A nanobody against a GIY-YIG domain-containing protein

A protein surface that mixes charged and nonpolar side chains sets a binder two tasks at once. Covering the nonpolar groups releases water, but any charge buried along with them needs a new partner. The site considered here, on a bacterial GIY-YIG domain-containing protein, is such a surface, with arginines and glutamates lying among leucines, prolines and aromatic rings.

Target sequence: MCYVYVLQSEKDRGLYIGFTANLRRRLAEHQQGVSISTKSRRPWRLIYYEAYLEKLDAEGREKFLKSGAGRTFLKKQLRNHFELFPLTPRDLT

Starting nanobody sequence: EVQLVESGGGLVQAGESLRLSCAASGSTFGIETMGWYRQPPGKQREGVAAITSLGREYYAESVKGRFAISKANAKNTVYLQMNSLRPEDTAVYYCKVRKMIDSYWGQGTQVTVSS

Computed backbone of the complex, before any changes:
């Protein structure tokens, strides 16, 4: 299984999108500050993930979710979550 | 592996207050978020308030200024102080706890606000 996942930062309310073969281990790494790209924006919360059998499908989905169209998809899909835990103003524009 | 016990619900008149409690037990290490959701009669469950492990508070717009969430870390307990209650606050209130990718729910406590 290959996972594409979305984290929301408590510090800035913004998103991080990543890819992993081991979701629980990778989430622990982000929380522990092992990842340079996410260390400064801790704590993180997992808000969305997808599981794929094929790595290429997961990689393609990760690319989509990082795009403007992917952001629009996430806002619609997770609208109930964002009512309680709003995105930053920058992520809304 | 996390058990949640809610208390404090009941019947009150509009304008009155209630305090809900939710005690977490079991495998409580690594709890990231504790919070409250509610399901009004005939409606979908909606988020009310949440508090993170670092104490950051989140509120639904409909309850801002009226409800206050807090926690007692030593007791693994979250509280919801509900002031200036309205009939539209009538719902079953559920405690929810997040631990990594896992979510745990309480059984719910009824809050009824009569006019």
């Amino acid at each position: 299984m290959c996972y594409v996942y979305v984290l929301q930062s408590e510090k800035d309310r913004g998103l991080y999108i990543g890819f992993t073969a081991n979701l629980r281990r990778r989430l622990a790494e982000h929380q522990q500050g092992v990842s340079i790209s996410t260390k400064s924006r801790r704590p993180w919360r997992l808000i969305y993930y997808e599981a794929y059998l094929e790595k290429l499908d997961a990689e393609g989905r990760e690319k989509f979710l990082k795009s403007g169209a992917g952001r629009t998809f996430l806002k619609k899909q997770l609208r109930n979550h964002f009512e309680l835990f709003p995105l930053t103003p920058r992520d809304l524009t | 592996e996390v058990q949640l016990v809610e208390s404090g619900g009941g019947l009150v008149q509009a304008g009155e207050s209630l305090r809900l409690s939710c005690a977490a037990s079991g495998s409580t290490f690594g709890i990231e978020t504790m919070g409250w959701y509610r399901q009004p009669p005939g409606k979908q469950r909606e988020g009310v308030a949440a508090i993170t492990s670092l104490g950051r508070e989140y509120y639904a717009e409909s309850v801002k200024g009226r409800f206050a969430i807090s926690k007692a870390n030593a007791k693994n307990t979250v509280y919801l102080q509900m002031n200036s209650l309205r009939p539209e606050d009538t719902a079953v209130y559920y405690c929810k706890v997040r631990k990594m990718i896992d979510s745990y729910w309480g059984q719910g406590t009824q809050v009824t606000v009569s006019s």

All structures and binding outcomes here are computed predictions, not measurements. Residues are numbered sequentially along each chain, without an antibody numbering scheme. Each variant makes substitutions in the best binder so far, the incumbent, and is compared with it.

The first variant makes L54F in CDR2, the second of the binder's three complementarity-determining loops, where leucine rests against target P43. Next to the incumbent, it is predicted to bind about equally well. Phenylalanine meets the same proline, so the larger ring apparently adds little, and leucine stays.

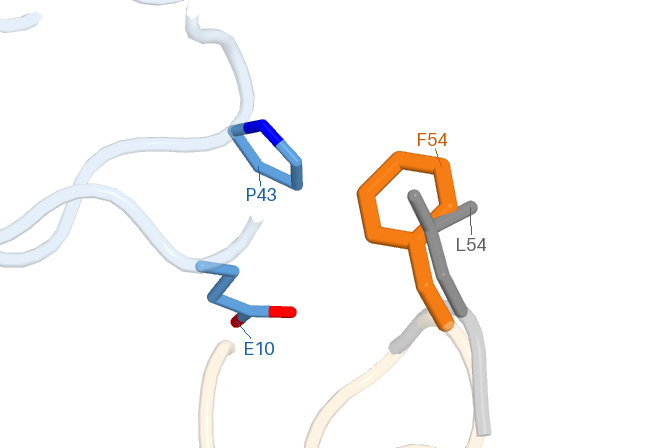
Binder substitution L54F, with the old side chain in gray, the new one in orange, and target E10 and P43 in blue. The close-ups each come from a single predicted structure, whose polar contacts are dashed; a bond that most other predictions lack is treated as absent in the text.

Y58W and D102Y together replace a CDR2 tyrosine lying against target F85 and a CDR3 aspartate salt-bridged to target R24. This sequence is predicted to bind more loosely and is dropped. It has no reliably modelled position on the target. The bulkier ring at 58 or the missing charge at 102 could be responsible.

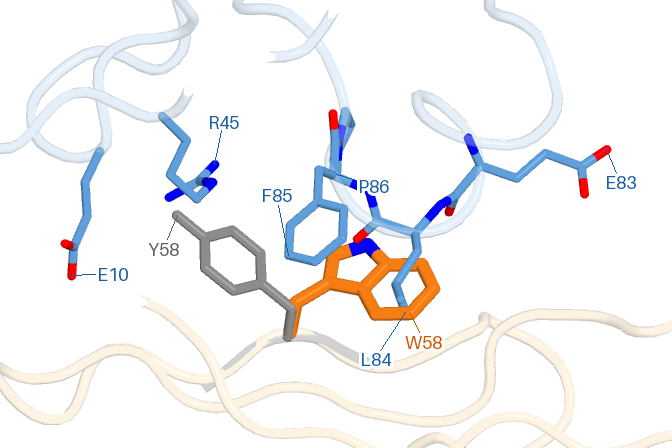
Y58W, laid onto the earlier design's pose, near target E10, L84, F85 and P86.

E32S removes a CDR1 glutamate hydrogen-bonded to target Q31, while Y58E replaces the tyrosine on target F85. With both, the complex is expected to be about as stable as before, and the incumbent stands. Binder E58 forms a salt bridge with target R13 and lies against L84 and F85, while binder S32 only grazes target E10. Hydrogen bonding to E10 passes from binder T52 to T33 and the S53 backbone, and binder Y37 meets target L84. Gains and losses plausibly cancel.

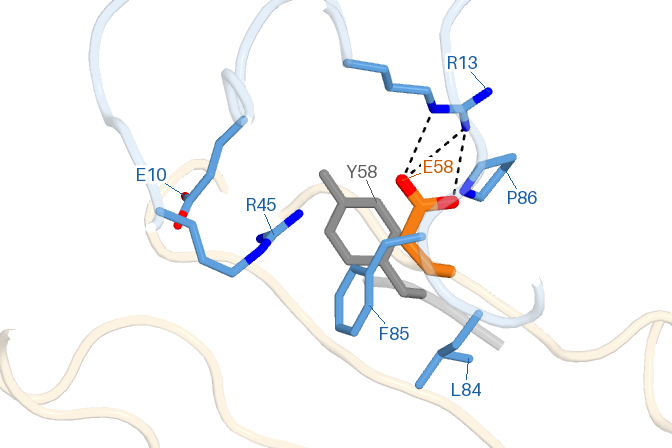
Y58E among target E10, R13, L84 and F85.

L54M puts a flexible thioether in place of the leucine on target P43. The computed verdict is neutral. Methionine touches target E10 as well as P43, and binder I101 reaches target Y49, but these additions seem to be worth little and the substitution is not kept.

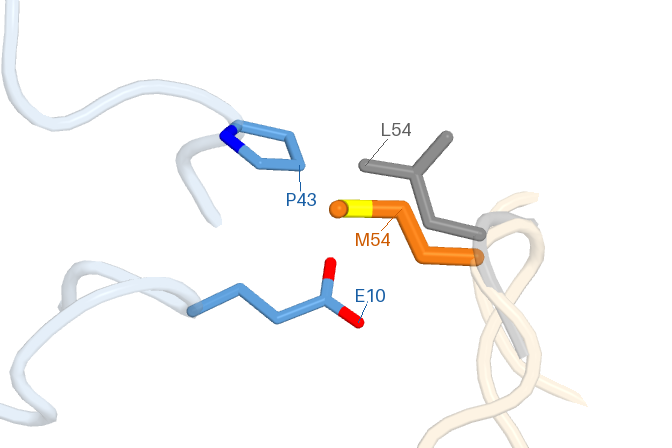
L54M beside target E10 and P43.

M100V shortens a CDR3 residue that leans on target R24. Once it is introduced, the nanobody becomes a tighter binder in the prediction, and this variant is the new incumbent. Valine only brushes target L27 and L46, while binder I101 loses its packing against L46 and binder D102 its salt bridge to R24. The contacts do not explain the gain.

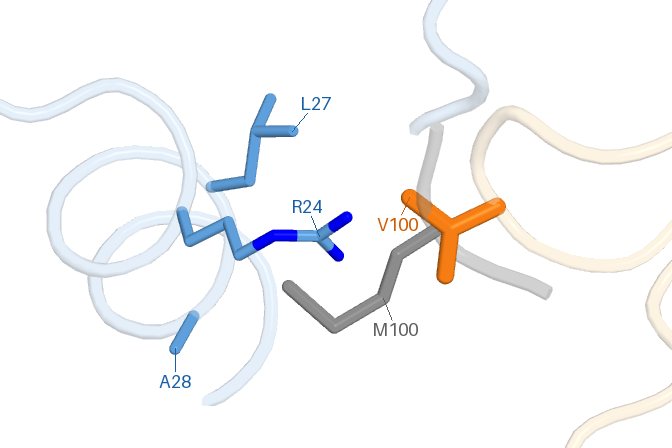
M100V near target R24, L27 and A28.

R56H changes a CDR2 arginine that hydrogen-bonds to the backbone of target E10 but sits near the like charge of target R13. When it is modelled, the complex is essentially unaffected, so arginine remains. Histidine also hydrogen-bonds to E10 and, being mostly uncharged, should ease the repulsion, though no net benefit appears.

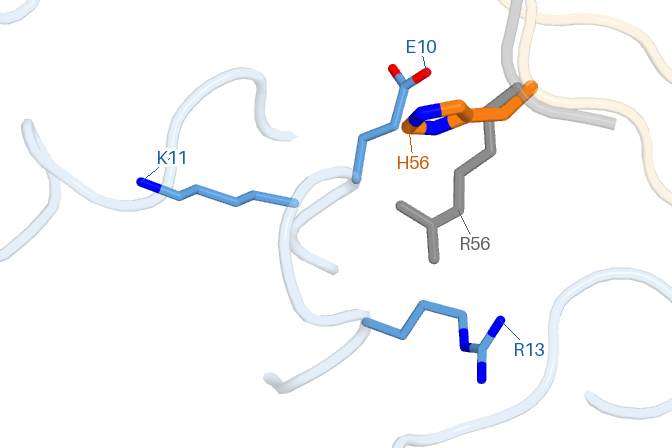
R56H beside target E10, K11 and R13.

L54W enlarges the leucine that now contacts target E10 and P43, and I101K puts a charge on a CDR3 residue in light contact with target R24 and L46. Against the incumbent, the pair is predicted to bind far worse and is discarded. No dependable arrangement of the complex emerges. Lysine near R24 may be repelled, although the bulk of tryptophan could also contribute.

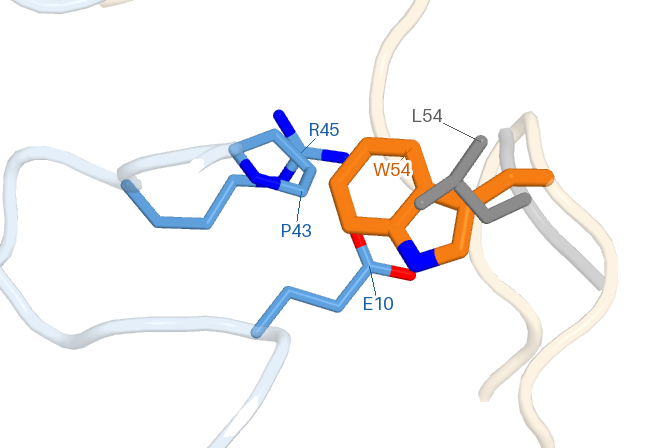
L54W, laid onto the earlier design's pose, near target E10, P43 and R45.

E32N and T33N alter neighbours in CDR1, where the glutamate now lies along target R45 and the threonine skims R45 and F85. The resulting sequence is predicted to bind much more loosely and is set aside. Its contacts are uncertain. Removing an acid beside an arginine may be costly, but that cannot be separated from the change at 33.

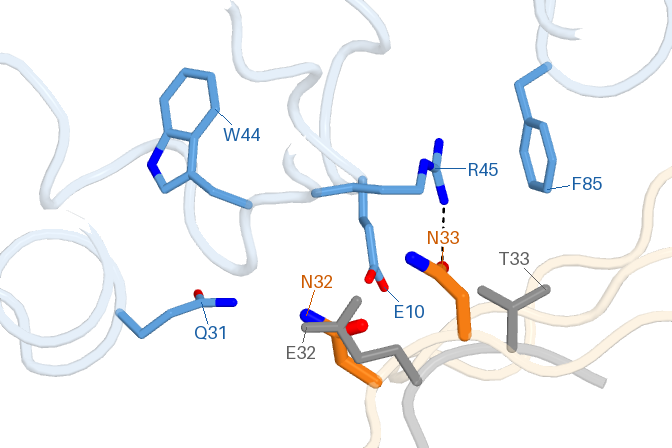
E32N and T33N near target Q31, W44, R45 and F85.

Y58A strips away the ring that, in the incumbent, covers target L84, F85 and P86. If the binder acquires it, the complex is expected to be far less stable, so tyrosine is retained. The variant cannot be placed with confidence, but the loss belongs to this position alone. A methyl group presumably cannot reach across the nonpolar patch, which even the earlier glutamate partly covered.

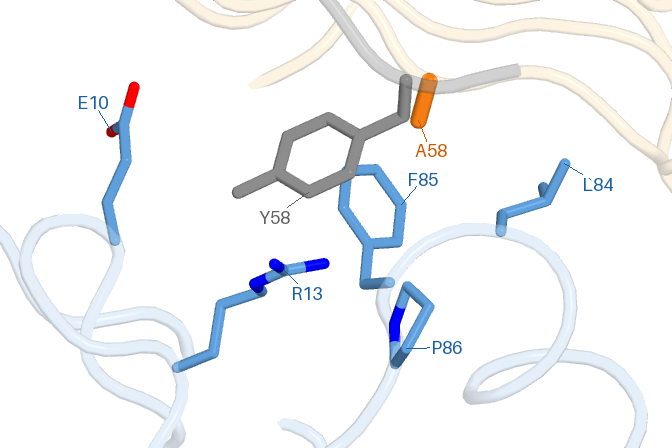
Y58A facing target L84, F85 and P86.

E32I and L54I bring isoleucine to the positions that touch target R45 and target E10 and P43, respectively. The verdict is a predicted loss, and neither is carried forward. Both isoleucines keep those partners and binder V100 gains contact with target Q31, but binder T52 loses its hydrogen bond to E10. That loss, or the removal of negative charge beside R45, may account for the result.

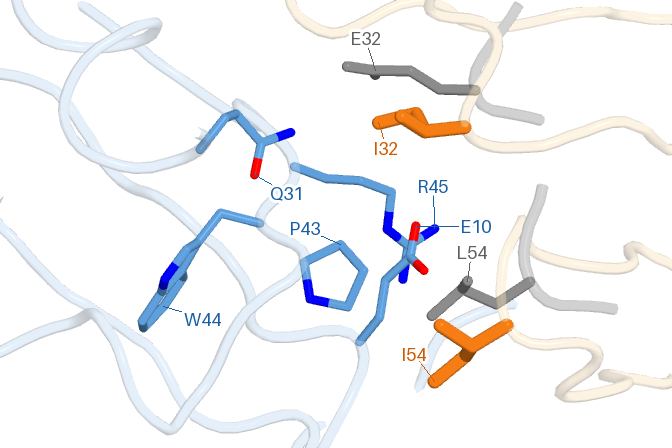
E32I and L54I near target E10, Q31, P43 and R45.

S53W replaces a small CDR2 residue that just reaches target R45. With tryptophan there, the nanobody is predicted to become a much weaker binder, and the incumbent holds. No trustworthy bound structure results, but a reasonable inference is that the space beside R45 cannot take an indole.

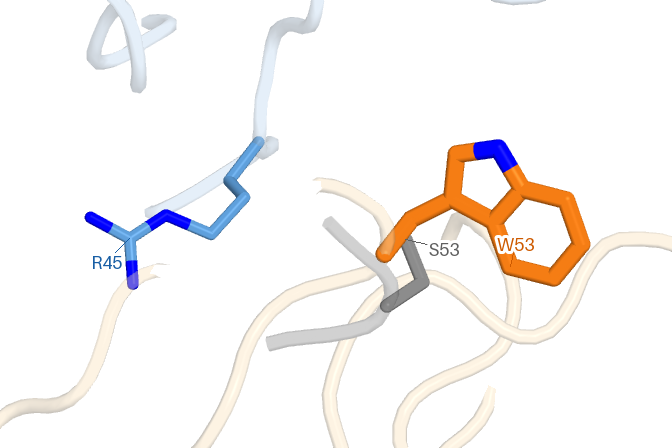
S53W beside target R45.

E32N returns with I101R, changing the glutamate on target R45 and the isoleucine at the edge of target R24 and L46. In the model the complex is strongly destabilized, with no settled geometry, and the variant is rejected. Both substitutions make the binder more positive near target arginines. Each also echoes an earlier unfavourable pair, though neither is tested alone.

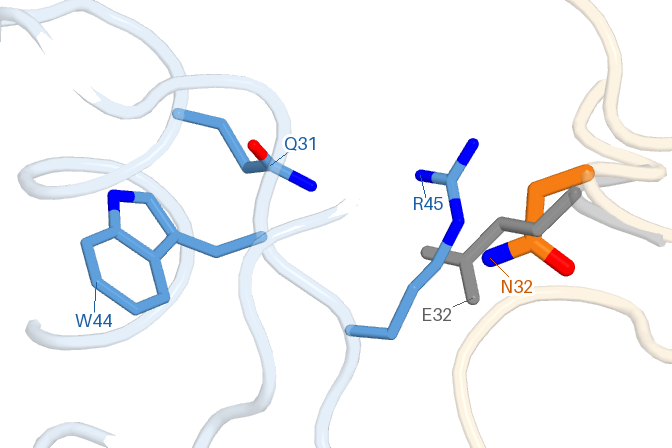
E32N, laid onto the earlier design's pose, near target Q31, W44 and R45.

A50Q and Y58M change CDR2 residues that share target F85, with the tyrosine also spanning L84 and P86. Compared with the incumbent, this variant is predicted to bind far worse and is not adopted. Its placement is unresolved. Glutamine may crowd a space suited to alanine, and methionine may be a poor stand-in for a flat ring.

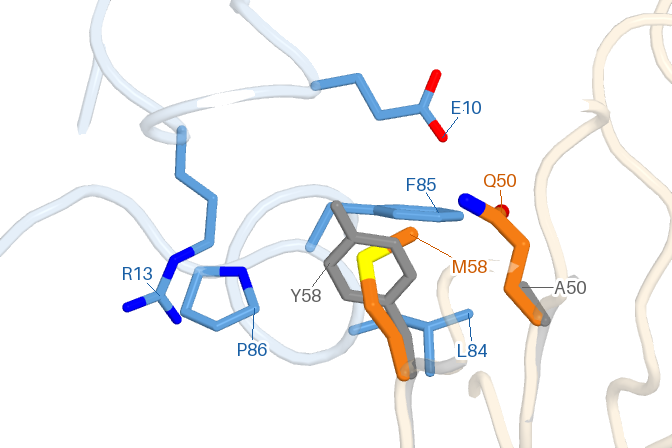
Y58M and A50Q, laid onto the earlier design's pose, near target L84, F85 and P86.

A50P and Y58P put proline at the same positions over target F85. This sequence is expected to hold the target much more loosely and is also dropped. There are no reliable contacts to read. Besides removing the aromatic ring, the prolines restrict the backbone and lack amide hydrogens, which could distort the strands flanking the loop.

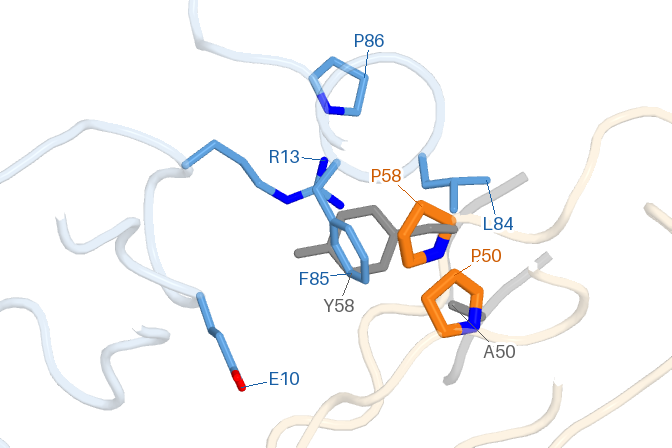
Y58P and A50P near target R13, L84, F85 and P86.

A50I enlarges the alanine on target F85, and R56H replaces the arginine bonded to the backbone of target E10. Should the binder take both, the complex is predicted to be far less stable, so the incumbent is unchanged. No convincing binding mode is found. Because R56H alone is neutral in this background, suspicion falls on isoleucine, probably too large for the gap against F85.

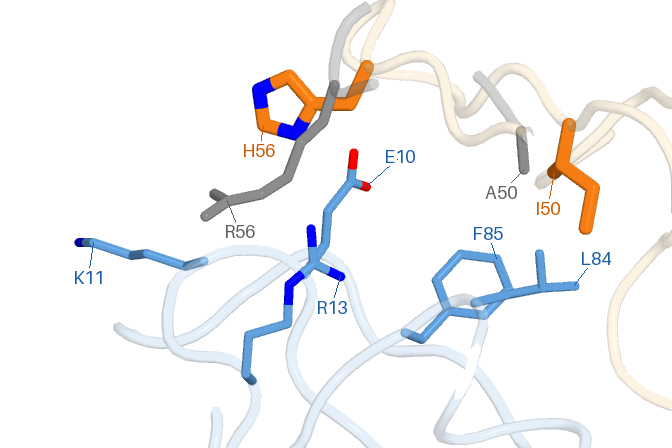
R56H and A50I near target E10, R13, L84 and F85.

S53D and I101L alter residues in only glancing contact, the serine with target R45 and the isoleucine with target R24 and L46. The computed verdict is a gain, and both enter the incumbent. Binder D53 forms a salt bridge with R45, despite lying near the like charge of target E10, and binder L101 settles against R24. Charge pairing and a better nonpolar fit are both plausible causes, and their shares are unknown.

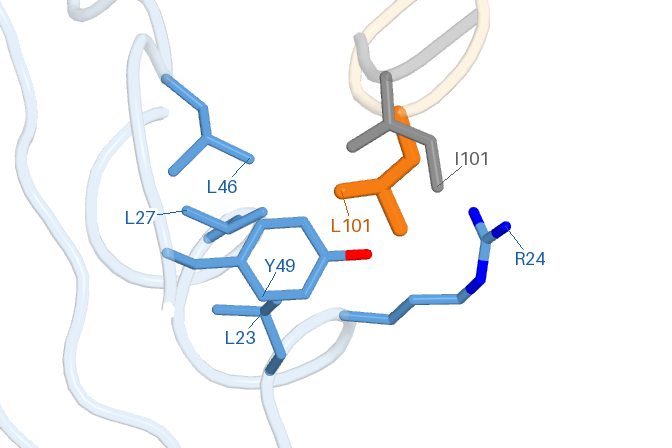
I101L among target L23, R24, L27, L46 and Y49.

T33W places a large aromatic group in CDR1, where threonine scarcely reaches target F85. Once it is in place, the nanobody is predicted to bind more tightly, and the substitution is kept. Tryptophan lies against F85 and binder Y58 picks up contact with target P86, although binder R98 loses its hydrogen bond to the backbone of target L46. Fuller burial of the nonpolar patch probably outweighs that bond.

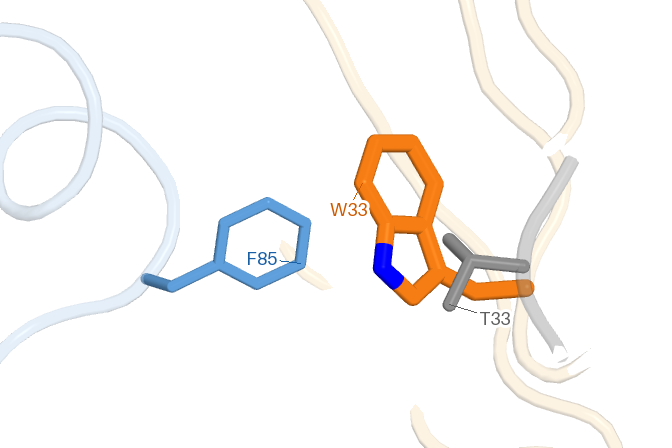
T33W beside target F85.

R56H is tried in this new background, where the arginine both touches target E10 and bonds to its backbone, still close to target R13. The modelled stability of the complex is about the same, and arginine again stays. Histidine preserves packing and hydrogen bonding with E10, which suggests a nearly even exchange.

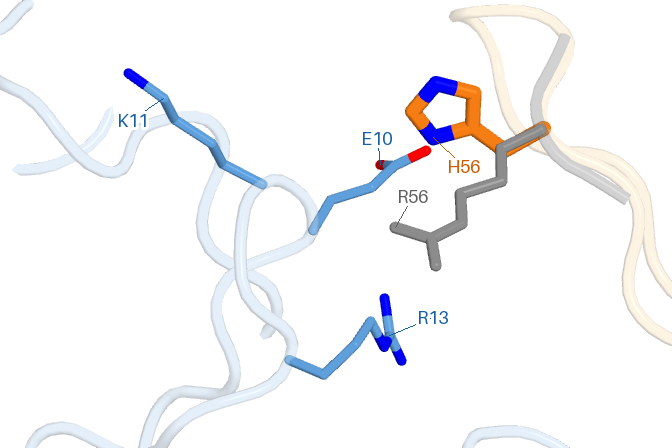
R56H near target E10, K11 and R13.

L54I and R56H together change the leucine on target P43 and the arginine on target E10. Next to the incumbent, this variant is predicted to bind better and takes its place. Binder I54 keeps P43, binder H56 touches and hydrogen-bonds to E10, and binder Y58 gains contact with E10 as T52 lets go of it. Since R56H alone is neutral, L54I appears necessary, either by itself or in concert with histidine. Repacking around E10 may be the reason, and the earlier loss with L54I may reflect its partner E32I or the different background.

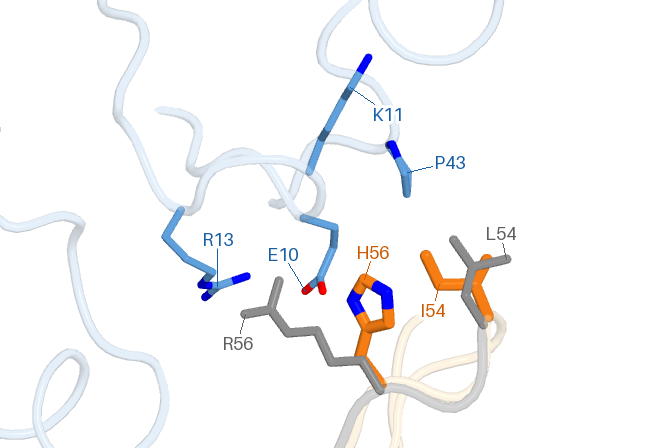
R56H and L54I near target E10, R13 and P43.

This last variant is the best design overall. It carries T33W, S53D, L54I, R56H, M100V and I101L, has a confidently modelled interface, and is predicted to bind far better than the starting nanobody.

Final sequence: EVQLVESGGGLVQAGESLRLSCAASGSTFGIEWMGWYRQPPGKQREGVAAITDIGHEYYAESVKGRFAISKANAKNTVYLQMNSLRPEDTAVYYCKVRKVLDSYWGQGTQVTVSS

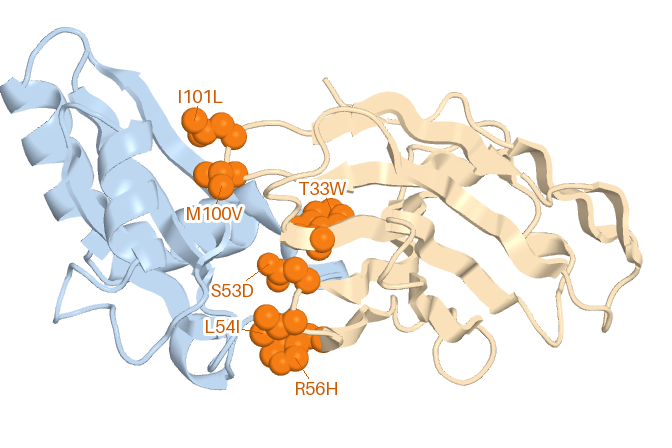
The whole final complex, with the target in pale blue, the binder in pale orange, and side chains that differ from the start as orange spheres.

The predictions favor a binder that covers the target's L84, F85 and P86 with aromatic side chains. Binder Y58 spans this patch while hydrogen-bonding to target E10 and R13, and binder W33 and framework Y37 add cover, with a small alanine at 50. Around target R45, the favored design has acids at binder positions 32 and 53. It also has isoleucine at 54 against target P43, a hydrogen-bonding residue at 56 for target E10, and compact aliphatic residues at 100 and 101 against the target helix bearing R24 and L27.

The clearest things to avoid are cutting position 58 down to alanine and putting tryptophan at 53. On the less direct evidence of paired substitutions, the predictions also disfavor larger residues or proline at 50, asparagine at 32, and positive charge at 101.